# A nanobody against a peptidase S26 domain

## The starting design and how it sits

The starting design is a 119-residue nanobody that sits against a largely β-stranded surface of its target, a peptidase S26 domain-containing protein from Alphaproteobacteria. All structures and binding outcomes here are predicted by computation, and none is a laboratory measurement.

Target sequence: MAWKVFRISGSSMYPTVNDGDFILAKNYKTTPTQGSVAVIQHPSLGVLIKRITSTSKPQTFVTRGDNNISLDSSTVGLVSDKEIKYQAIWRLSPQGISKLQIC

Starting nanobody: QVQLVESGGGLVQAGGSLRLSCGASGTINEIVAMGWYRQASGKQRELVASILDEENTMYADSVKGRFTISRDNAKNTVYLQMNSLKPEDTAVYYCKAVDLIGDDLIQYWGQGTQVTVSS

Predicted starting complex, target first:
């Protein structure tokens, strides 16, 4: 699987990642992982970086930011595993390299 | 194993310029990022600049507009053009490379090159 680079814009994932950080991401092996940080290709909003949470409905996820000052899933709505493209795995920041935690 | 060799440091008067180079060699798989950090005496090491590619660069606020990072992927070499140097830029400058091996990122550091900016 090829790794993809994404530049972080905005504050929805603060403090997990900051505006201007980079992430390295790759395709999920199978089903998107509960609590992982996902790269979402949204049909109207474009490329988003959000944490995902499973729902009772198969292959359907709620998105969230990692802080209480950001837009939440109500702004993006529910997403399916078809919009969830990559798992963000590595963060590159001024402090160095760190692996993103699954929460 | 990756070895990093810095060059281009030295003594320069304030307002002057230096160009640092850092070449990576050894058992290289895929270097996804390279960069420069600096450590002034008695201080913690801090990011100066980092580059993944020409469109994906990161700079410390203190050097924006004065320093330019660039990369030659064919040579596995990173450069730092340092213009309008100030005495505050005096530090040991360390090259960093990030190699992707399988699914793991491995960080490598150079031994450092001294930059001294006289007033």
């Amino acid at each position: 699987m090829a790794w993809k680079v994404f530049r972080i814009s905005g504050s929805s994932m603060y403090p997990t990642v900051n505006d201007g950080d980079f992430i390295l991401a790759k395709n999920y092996k199978t089903t998107p992982t509960q609590g992982s940080v996902a790269v979402i290709q949204h049909p109207s909003l474009g490329v988003l970086i959000k944490r995902i949470t499973s729902t009772s409905k198969p292959q359907t996820f709620v998105t969230r930011g990692d802080n209480n000052i950001s837009l939440d899933s109500s702004t993006v709505g529910l997403v399916s595993d078809k919009e969830i493209k990559y798992q963000a795995i590595w963060r590159l920041s001024p402090q160095g390299i760190s692996k993103l935690q699954i929460c | 194993q990756v070895q990093l060799v810095e060059s281009g440091g030295g003594l320069v008067q304030a307002g002057g310029s230096l160009r640092l180079s850092c070449g990576a060699s050894g058992t290289i798989n895929e270097i996804v990022a390279m960069g420069w950090y600096r450590q002034a005496s008695g201080k913690q090491r801090e990011l100066v600049a980092s580059i993944l590619d020409e469109e994906n660069t990161m700079y410390a606020d203190s050097v924006k507009g004065r320093f330019t990072i660039s990369r030659d992927n064919a040579k596995n070499t990173v450069y730092l053009q340092m213009n309008s140097l100030k005495p505050e830029d005096t530090a040991v400058y360390y090259c960093k490379a990030v190699d992707l091996i399988g699914d793991d990122l491995i960080q490598y550091w150079g031994q450092g090159t001294q930059v001294t900016v006289s007033s």

Residues are numbered sequentially along each chain, without an antibody numbering scheme.

In the binder's CDR2 loop, L52, N56 and M58 gather around the target's F22, while T57 makes a backbone hydrogen bond to the target's R7. Framework residue L47 rests on the target's P94. In CDR3, V98, L100, L105 and Q107 share a patch formed by the target's W3, L24, W90 and I97. The binder's D103 lies against the target's W3, forms a salt bridge with its K26 and makes a backbone hydrogen bond to its W90.

Each variant is built from, and compared with, the best design so far, called the reference.

## CDR2 and CDR3 against the strands

Problem: What does N56L do in the binder's CDR2?

Solution: The variant is inferior by the score, and the starting design remains the reference. N56 lies against the target's F22, a ring that might seem a natural partner for leucine. With L56, however, the complex cannot be placed reliably, so no new contacts can be read. The polar amide may suit this spot better than a hydrocarbon of similar size.

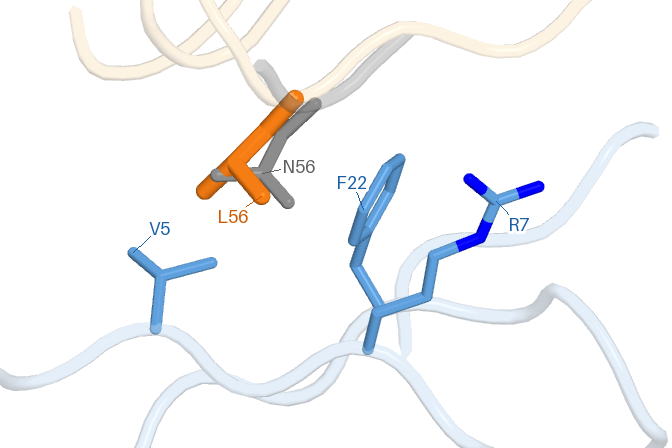
N56L near the target's V5, R7 and F22, with the old side chain gray, the new one orange and target residues blue. Dashes in these pictures mark polar contacts in a single prediction; some don't hold up in repeat predictions, and the text doesn't count them.

Problem: How does L105I, in CDR3, compare with the reference?

Solution: The two score about the same, and leucine stays. L105 touches the target's L24, W90 and I97, while isoleucine, branched closer to the backbone, reaches only the last two. The binder's V98 also loses the target's I97, and D103 loses the target's W3. These contacts appear dispensable here.

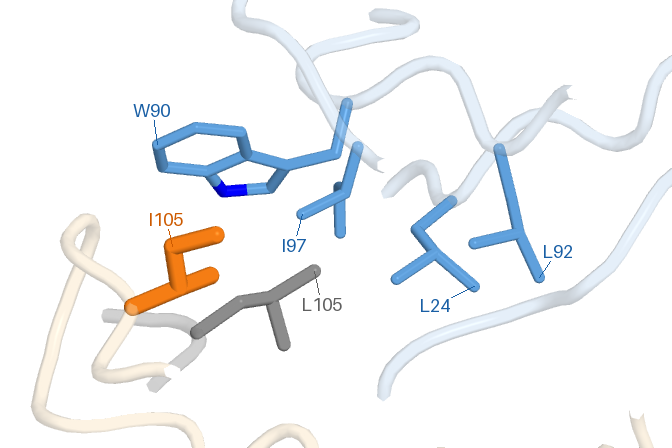
L105I with the target's L24, W90, L92 and I97.

Problem: What follows from D103Y in CDR3?

Solution: By the score this variant is far inferior, and it is dropped. Aspartate pairs with the target's K26 and also engages its W3 and W90. Tyrosine removes the negative charge and adds a large ring, and the predicted pose becomes uncertain. Either the lost charge or the added bulk could be responsible.

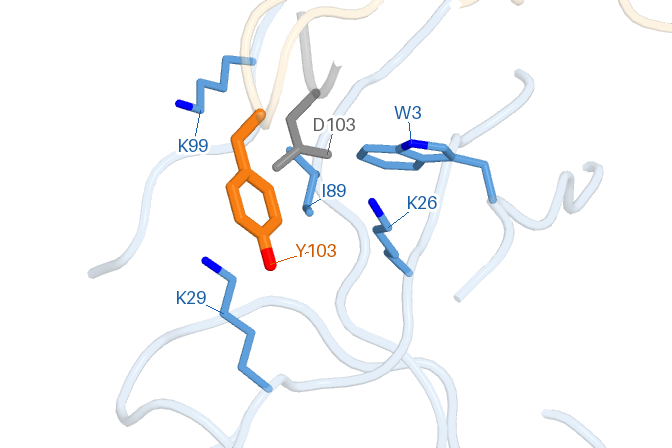
D103Y with the target's W3, K26, K29, I89 and K99.

Problem: How do the CDR3 edits L100D + L105V fare together?

Solution: The pair is inferior by the score, so neither is kept. In the reference, L100 covers the target's W3 and L105 meets its L24, W90 and I97. The variant puts a charge in place of one leucine and shortens the other, and it yields no dependable pose. This comparison alone cannot separate the two effects.

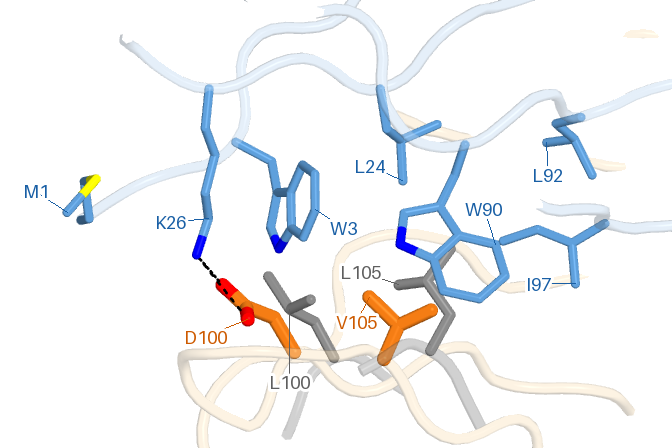
L100D + L105V among the target's M1, W3, L24, K26, W90, L92 and I97.

Problem: What happens with N56I in CDR2?

Solution: The variant is far inferior by the score and is set aside. Asparagine's contact with the target's F22 again gives way to an unresolved pose. Both leucine and isoleucine fare poorly, which suggests that this position needs a polar side chain or asparagine's particular backbone preferences. Isoleucine's β-branch may add further strain.

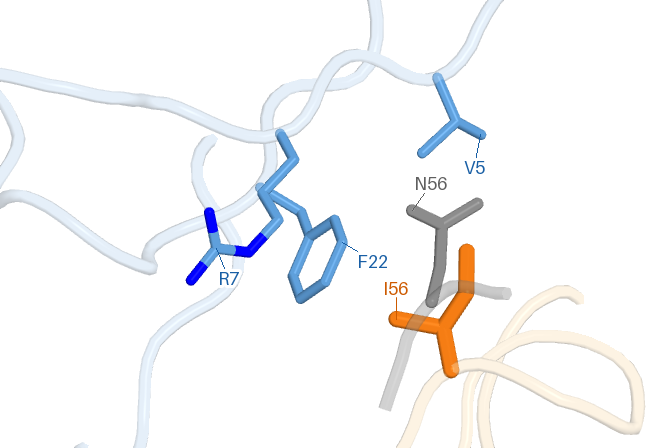
N56I beside the target's V5, R7 and F22.

Problem: What is the effect of G102N + D104L in CDR3?

Solution: The score rates the pair inferior, and the reference holds. G102 only grazes the target's W3, and N102 makes no lasting contact. L104 brushes the target's W90 as lightly as D104 does. Such small differences do not explain the result, though the loop may miss glycine's flexibility or aspartate's charge.

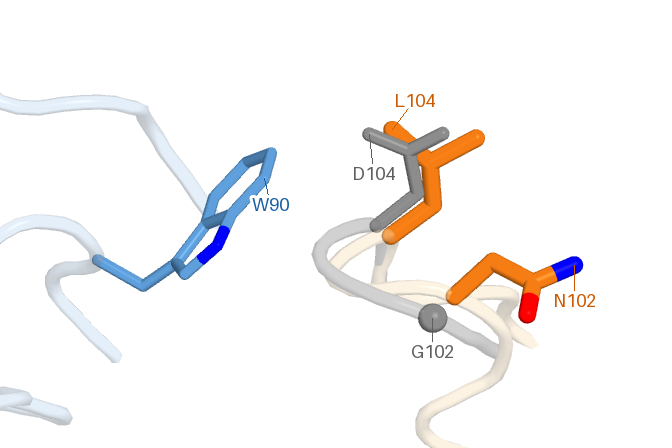
G102N + D104L with the target's W90.

Problem: What does L105V do on its own?

Solution: It scores about level with the reference and is not adopted. Like isoleucine, valine keeps the target's W90 and I97 but falls short of its L24. The binder's D103 loses its contact with the target's W3 and its hydrogen bond to the target's W90, yet retains its salt bridge. Since L105V is tolerated alone, L100D is the likelier cause of the earlier pair's decline.

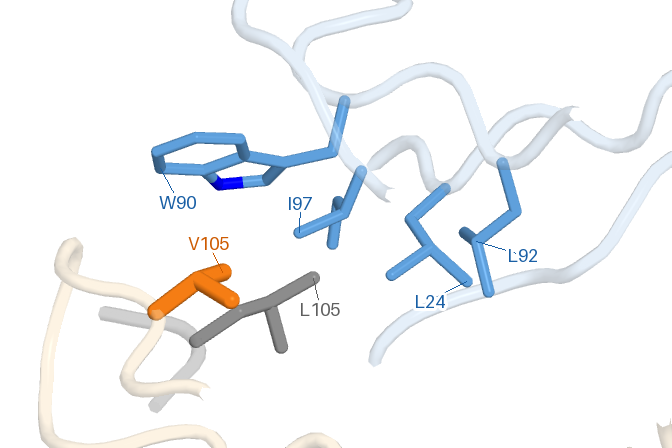
L105V with the target's L24, W90, L92 and I97.

## CDR1 and the edge of the site

Problem: How does N29F, in CDR1, affect the design?

Solution: This variant is superior by the score and becomes the reference. Neither asparagine nor phenylalanine makes a steady contact with the target, so the contacts offer no explanation. The ring might help settle the binder's own loop, but that is conjecture.

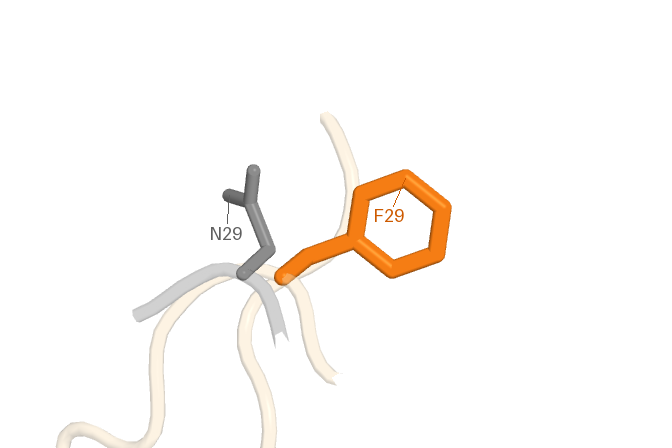
N29F, with no target residue near enough to be drawn.

Problem: What comes of A33E, also in CDR1?

Solution: By the score it is superior, and the reference now carries N29F + A33E. Alanine scarcely reaches the target's L92, whereas glutamate packs against it, presumably through the methylene groups of its longer side chain. That added reach may explain the gain, which comes even though the binder's Q107 loosens its contact with the target's I97.

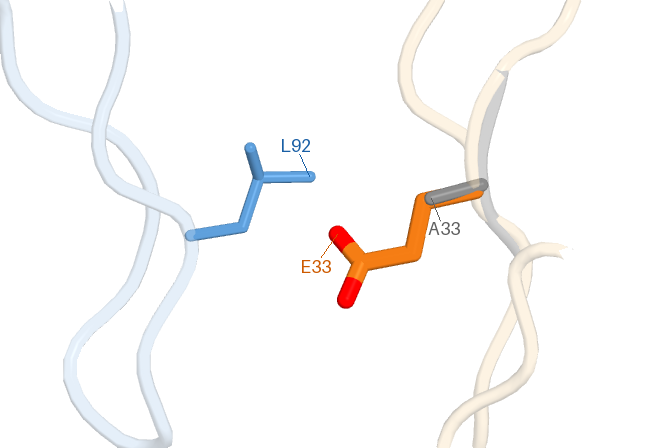
A33E beside the target's L92.

## The aromatic patches and nearby charges

Problem: What does M58Y do in CDR2?

Solution: The variant is far inferior by the score, so methionine stays. M58 fits against the target's F22 and P94, while tyrosine only skims them. A flexible, unbranched chain can probably follow this surface in a way that a broad, rigid ring cannot.

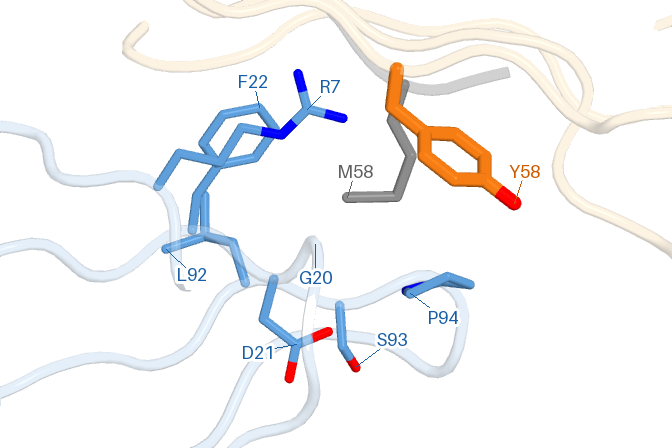
M58Y with the target's R7, G20, D21, F22, L92, S93 and P94.

Problem: How does L105Y fare in CDR3?

Solution: It proves inferior by the score and is not kept. Tyrosine retains the target's W90 and I97 but loses its L24. The binder's N56 gains the target's V5, and L100 gains the target's W90. However, D103 loses its hold on the target's W3, K26 and W90. Isoleucine and valine both spare the K26 salt bridge, so the ring may do its harm by displacing that pair.

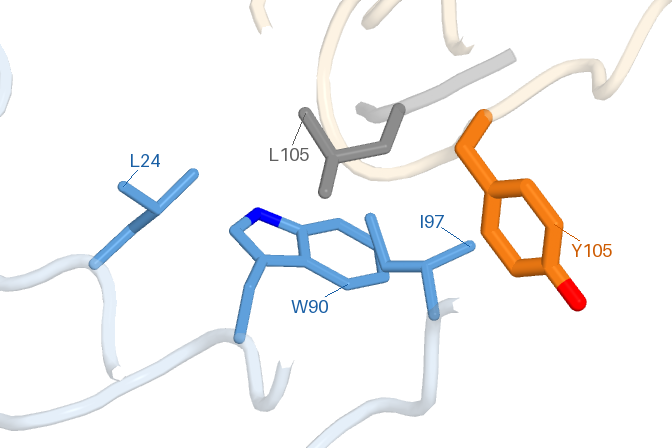
L105Y with the target's L24, W90 and I97.

Problem: What results from D104E + Q107E in CDR3?

Solution: The pair is superior by the score, and both edits join the reference. D104 merely brushes the target's W90, but E104, one methylene longer, forms a salt bridge with the target's K99. Q107 lightly touches the target's G96 and I97, while E107 packs against I97 and hydrogen-bonds to its backbone. Both changes could help, and the credit cannot be divided.

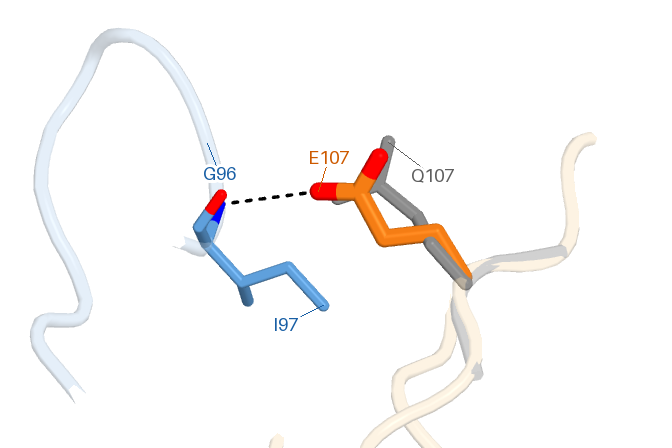
Q107E with the target's G96 and I97.

Problem: How does the design respond to L100G + E104D in CDR3?

Solution: The result is inferior by the score, and the reference is unchanged. Glycine gives up leucine's contact with the target's W3, and the shorter aspartate loses the salt bridge to the target's K99.

Other contacts shift too. The binder's L52 gains the target's L92, and G102 makes a backbone hydrogen bond to the target's K26. The binder's L105 trades the target's L24 for its W3, which D103 no longer packs against. The gains apparently fail to compensate, but neither edit can be blamed alone.

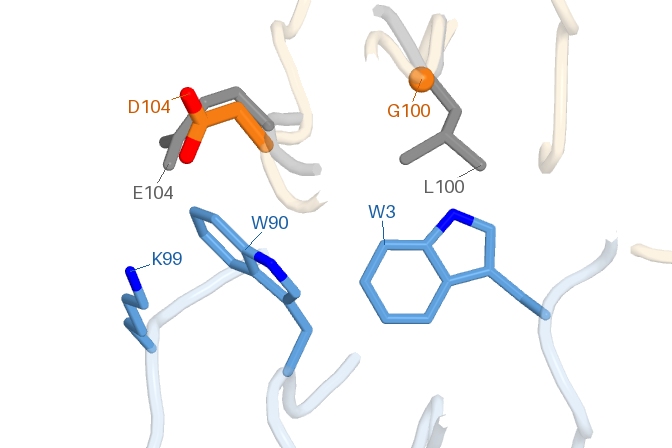
L100G + E104D with the target's W3, W90 and K99.

Problem: What does E55D change in CDR2?

Solution: The score is essentially unchanged, and glutamate is retained. E55 only just reaches the target's R7, and the shorter aspartate has no persistent contact. Opposite charges lie near each other here, but they form no salt bridge in either design, which may be why length matters so little.

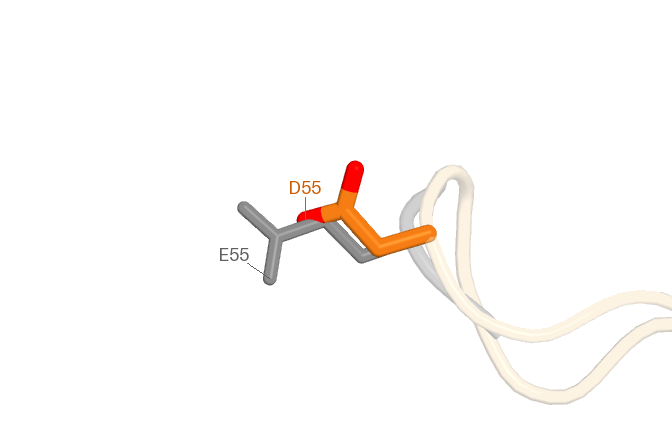
E55D, with no target residue close enough to appear.

## Around the target's F22, L92 and K26

Problem: How does L52Y + L105T, spanning CDR2 and CDR3, compare?

Solution: It is far inferior by the score, and both leucines stay. L52 touches the target's V5 and F22, while tyrosine keeps V5 and exchanges F22 for L24. T105 holds the target's W90 and I97 but loses its L24. The binder's D103 also loses the target's W3 and W90, and E104 loses its salt bridge to the target's K99. The larger ring, threonine's hydroxyl in a nonpolar patch, or both may unsettle the fit.

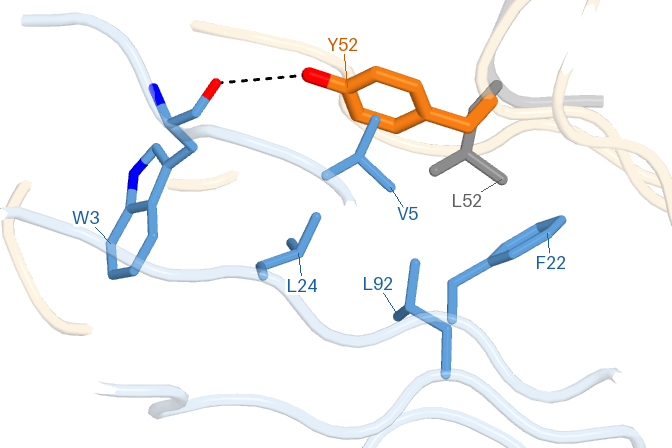
L52Y with the target's W3, V5, F22, L24 and L92.

Problem: What happens with N56Y + E104Y, in CDR2 and CDR3?

Solution: The score places this variant far below the reference, and it is discarded. In the reference, N56 meets the target's F22 and E104 pairs with the target's K99. With two tyrosines, no trustworthy arrangement emerges. The result fits the earlier replacements of N56, but the lost charge at binder position 104 could also account for it.

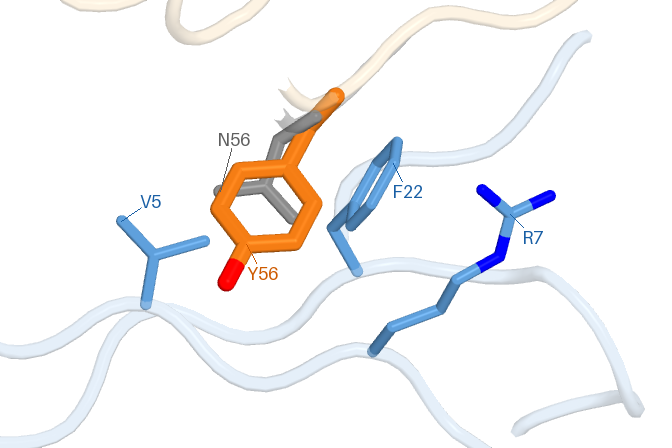
N56Y near the target's V5, R7 and F22.

Problem: What is the effect of E33Y in CDR1?

Solution: By the score the variant is far inferior, so glutamate remains. Tyrosine still packs against the target's L92, and the binder's N56 even gains the target's V5. The contacts therefore do not explain the drop. Since glutamate outperforms both alanine and tyrosine, the position may need reach without bulk, or perhaps the negative charge itself.

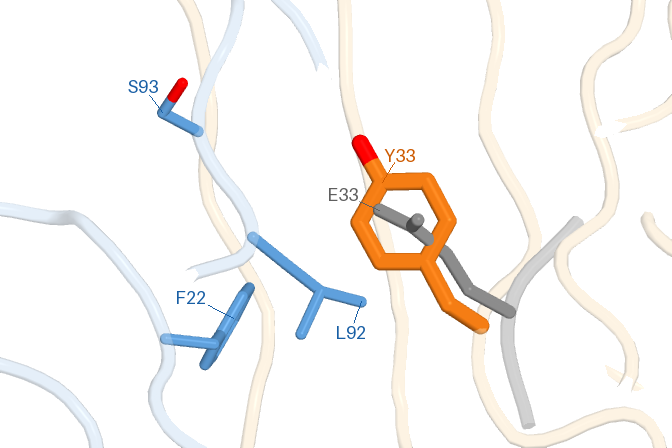
E33Y with the target's F22, L92 and S93.

Problem: What follows from D103T + I106V in CDR3?

Solution: This pair is far inferior by the score and is not carried forward. Threonine preserves the packing on the target's W3 and the backbone hydrogen bond to its W90, but cannot form the salt bridge with its K26. Binder residue 106 only grazes the target's I97 before and after. The lost charge pair is the likelier cause, although I106V is not tested alone.

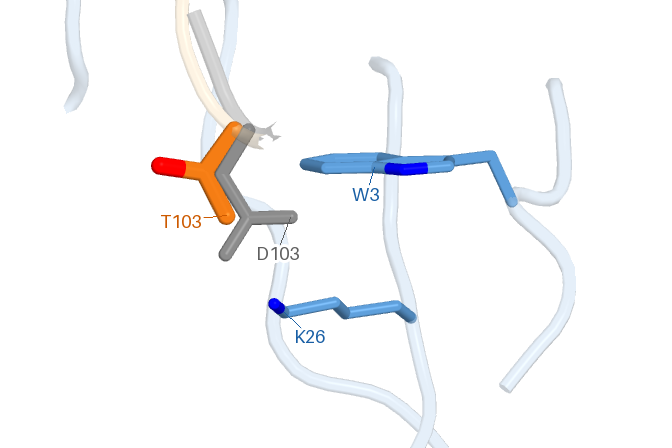
D103T with the target's W3 and K26.

Problem: How do G102T + D103M fare in CDR3?

Solution: Together they are far inferior by the score, and the reference stands. G102 lightly touches the target's W3, while D103 engages its W3, K26 and W90. After the edits, the binder's placement is too uncertain to describe. Methionine cannot pair with lysine, and threonine may stiffen the loop. Their shares are unknown, but every variant that replaces D103 falls sharply.

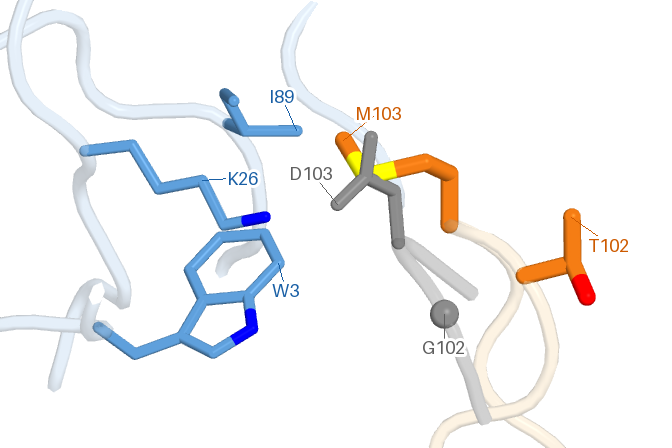
G102T + D103M with the target's W3, K26 and I89.

## The resulting complex

The best design overall carries N29F + A33E + D104E + Q107E and is far superior to the start by the score. Its interface is predicted with moderate confidence and also includes a hydrogen bond from the binder's framework Y37 to the backbone of the target's P94. Whether it really binds is unknown.

Final nanobody: QVQLVESGGGLVQAGGSLRLSCGASGTIFEIVEMGWYRQASGKQRELVASILDEENTMYADSVKGRFTISRDNAKNTVYLQMNSLKPEDTAVYYCKAVDLIGDELIEYWGQGTQVTVSS

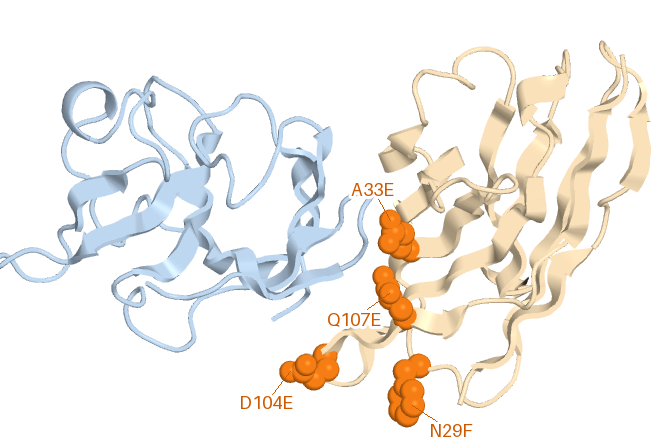
The whole final complex, with the target pale blue, the binder pale orange and the side chains that differ from the start as orange spheres.

## What this target wants from a binder

The predictions favor acidic CDR3 side chains facing the target's lysines. The strongest case is aspartate at binder position 103, opposite the target's K26. Glutamate at 104 reaches the target's K99, and glutamate at 107 meets its I97, although these two are only seen to help together.

For the nonpolar surface, the predictions favor aliphatic side chains: binder L52 and M58 around the target's F22, L100 on its W3, and L105 on its W90 and I97. Position 105 also accepts isoleucine or valine. The case for L52 and L100 is less certain because it rests on paired edits.

Elsewhere in the binder, the predictions prefer asparagine at 56, glutamate at 33 beside the target's L92, and phenylalanine at 29, where no target contact accounts for the benefit. Position 55 takes either acid.

They disfavor removing the charge at 103, placing leucine or isoleucine at 56, and putting tyrosine at 33, 58, 103 or 105. Although this target displays several aromatic rings, its modelled interface favors slimmer side chains against them, flanked by well-placed negative charges.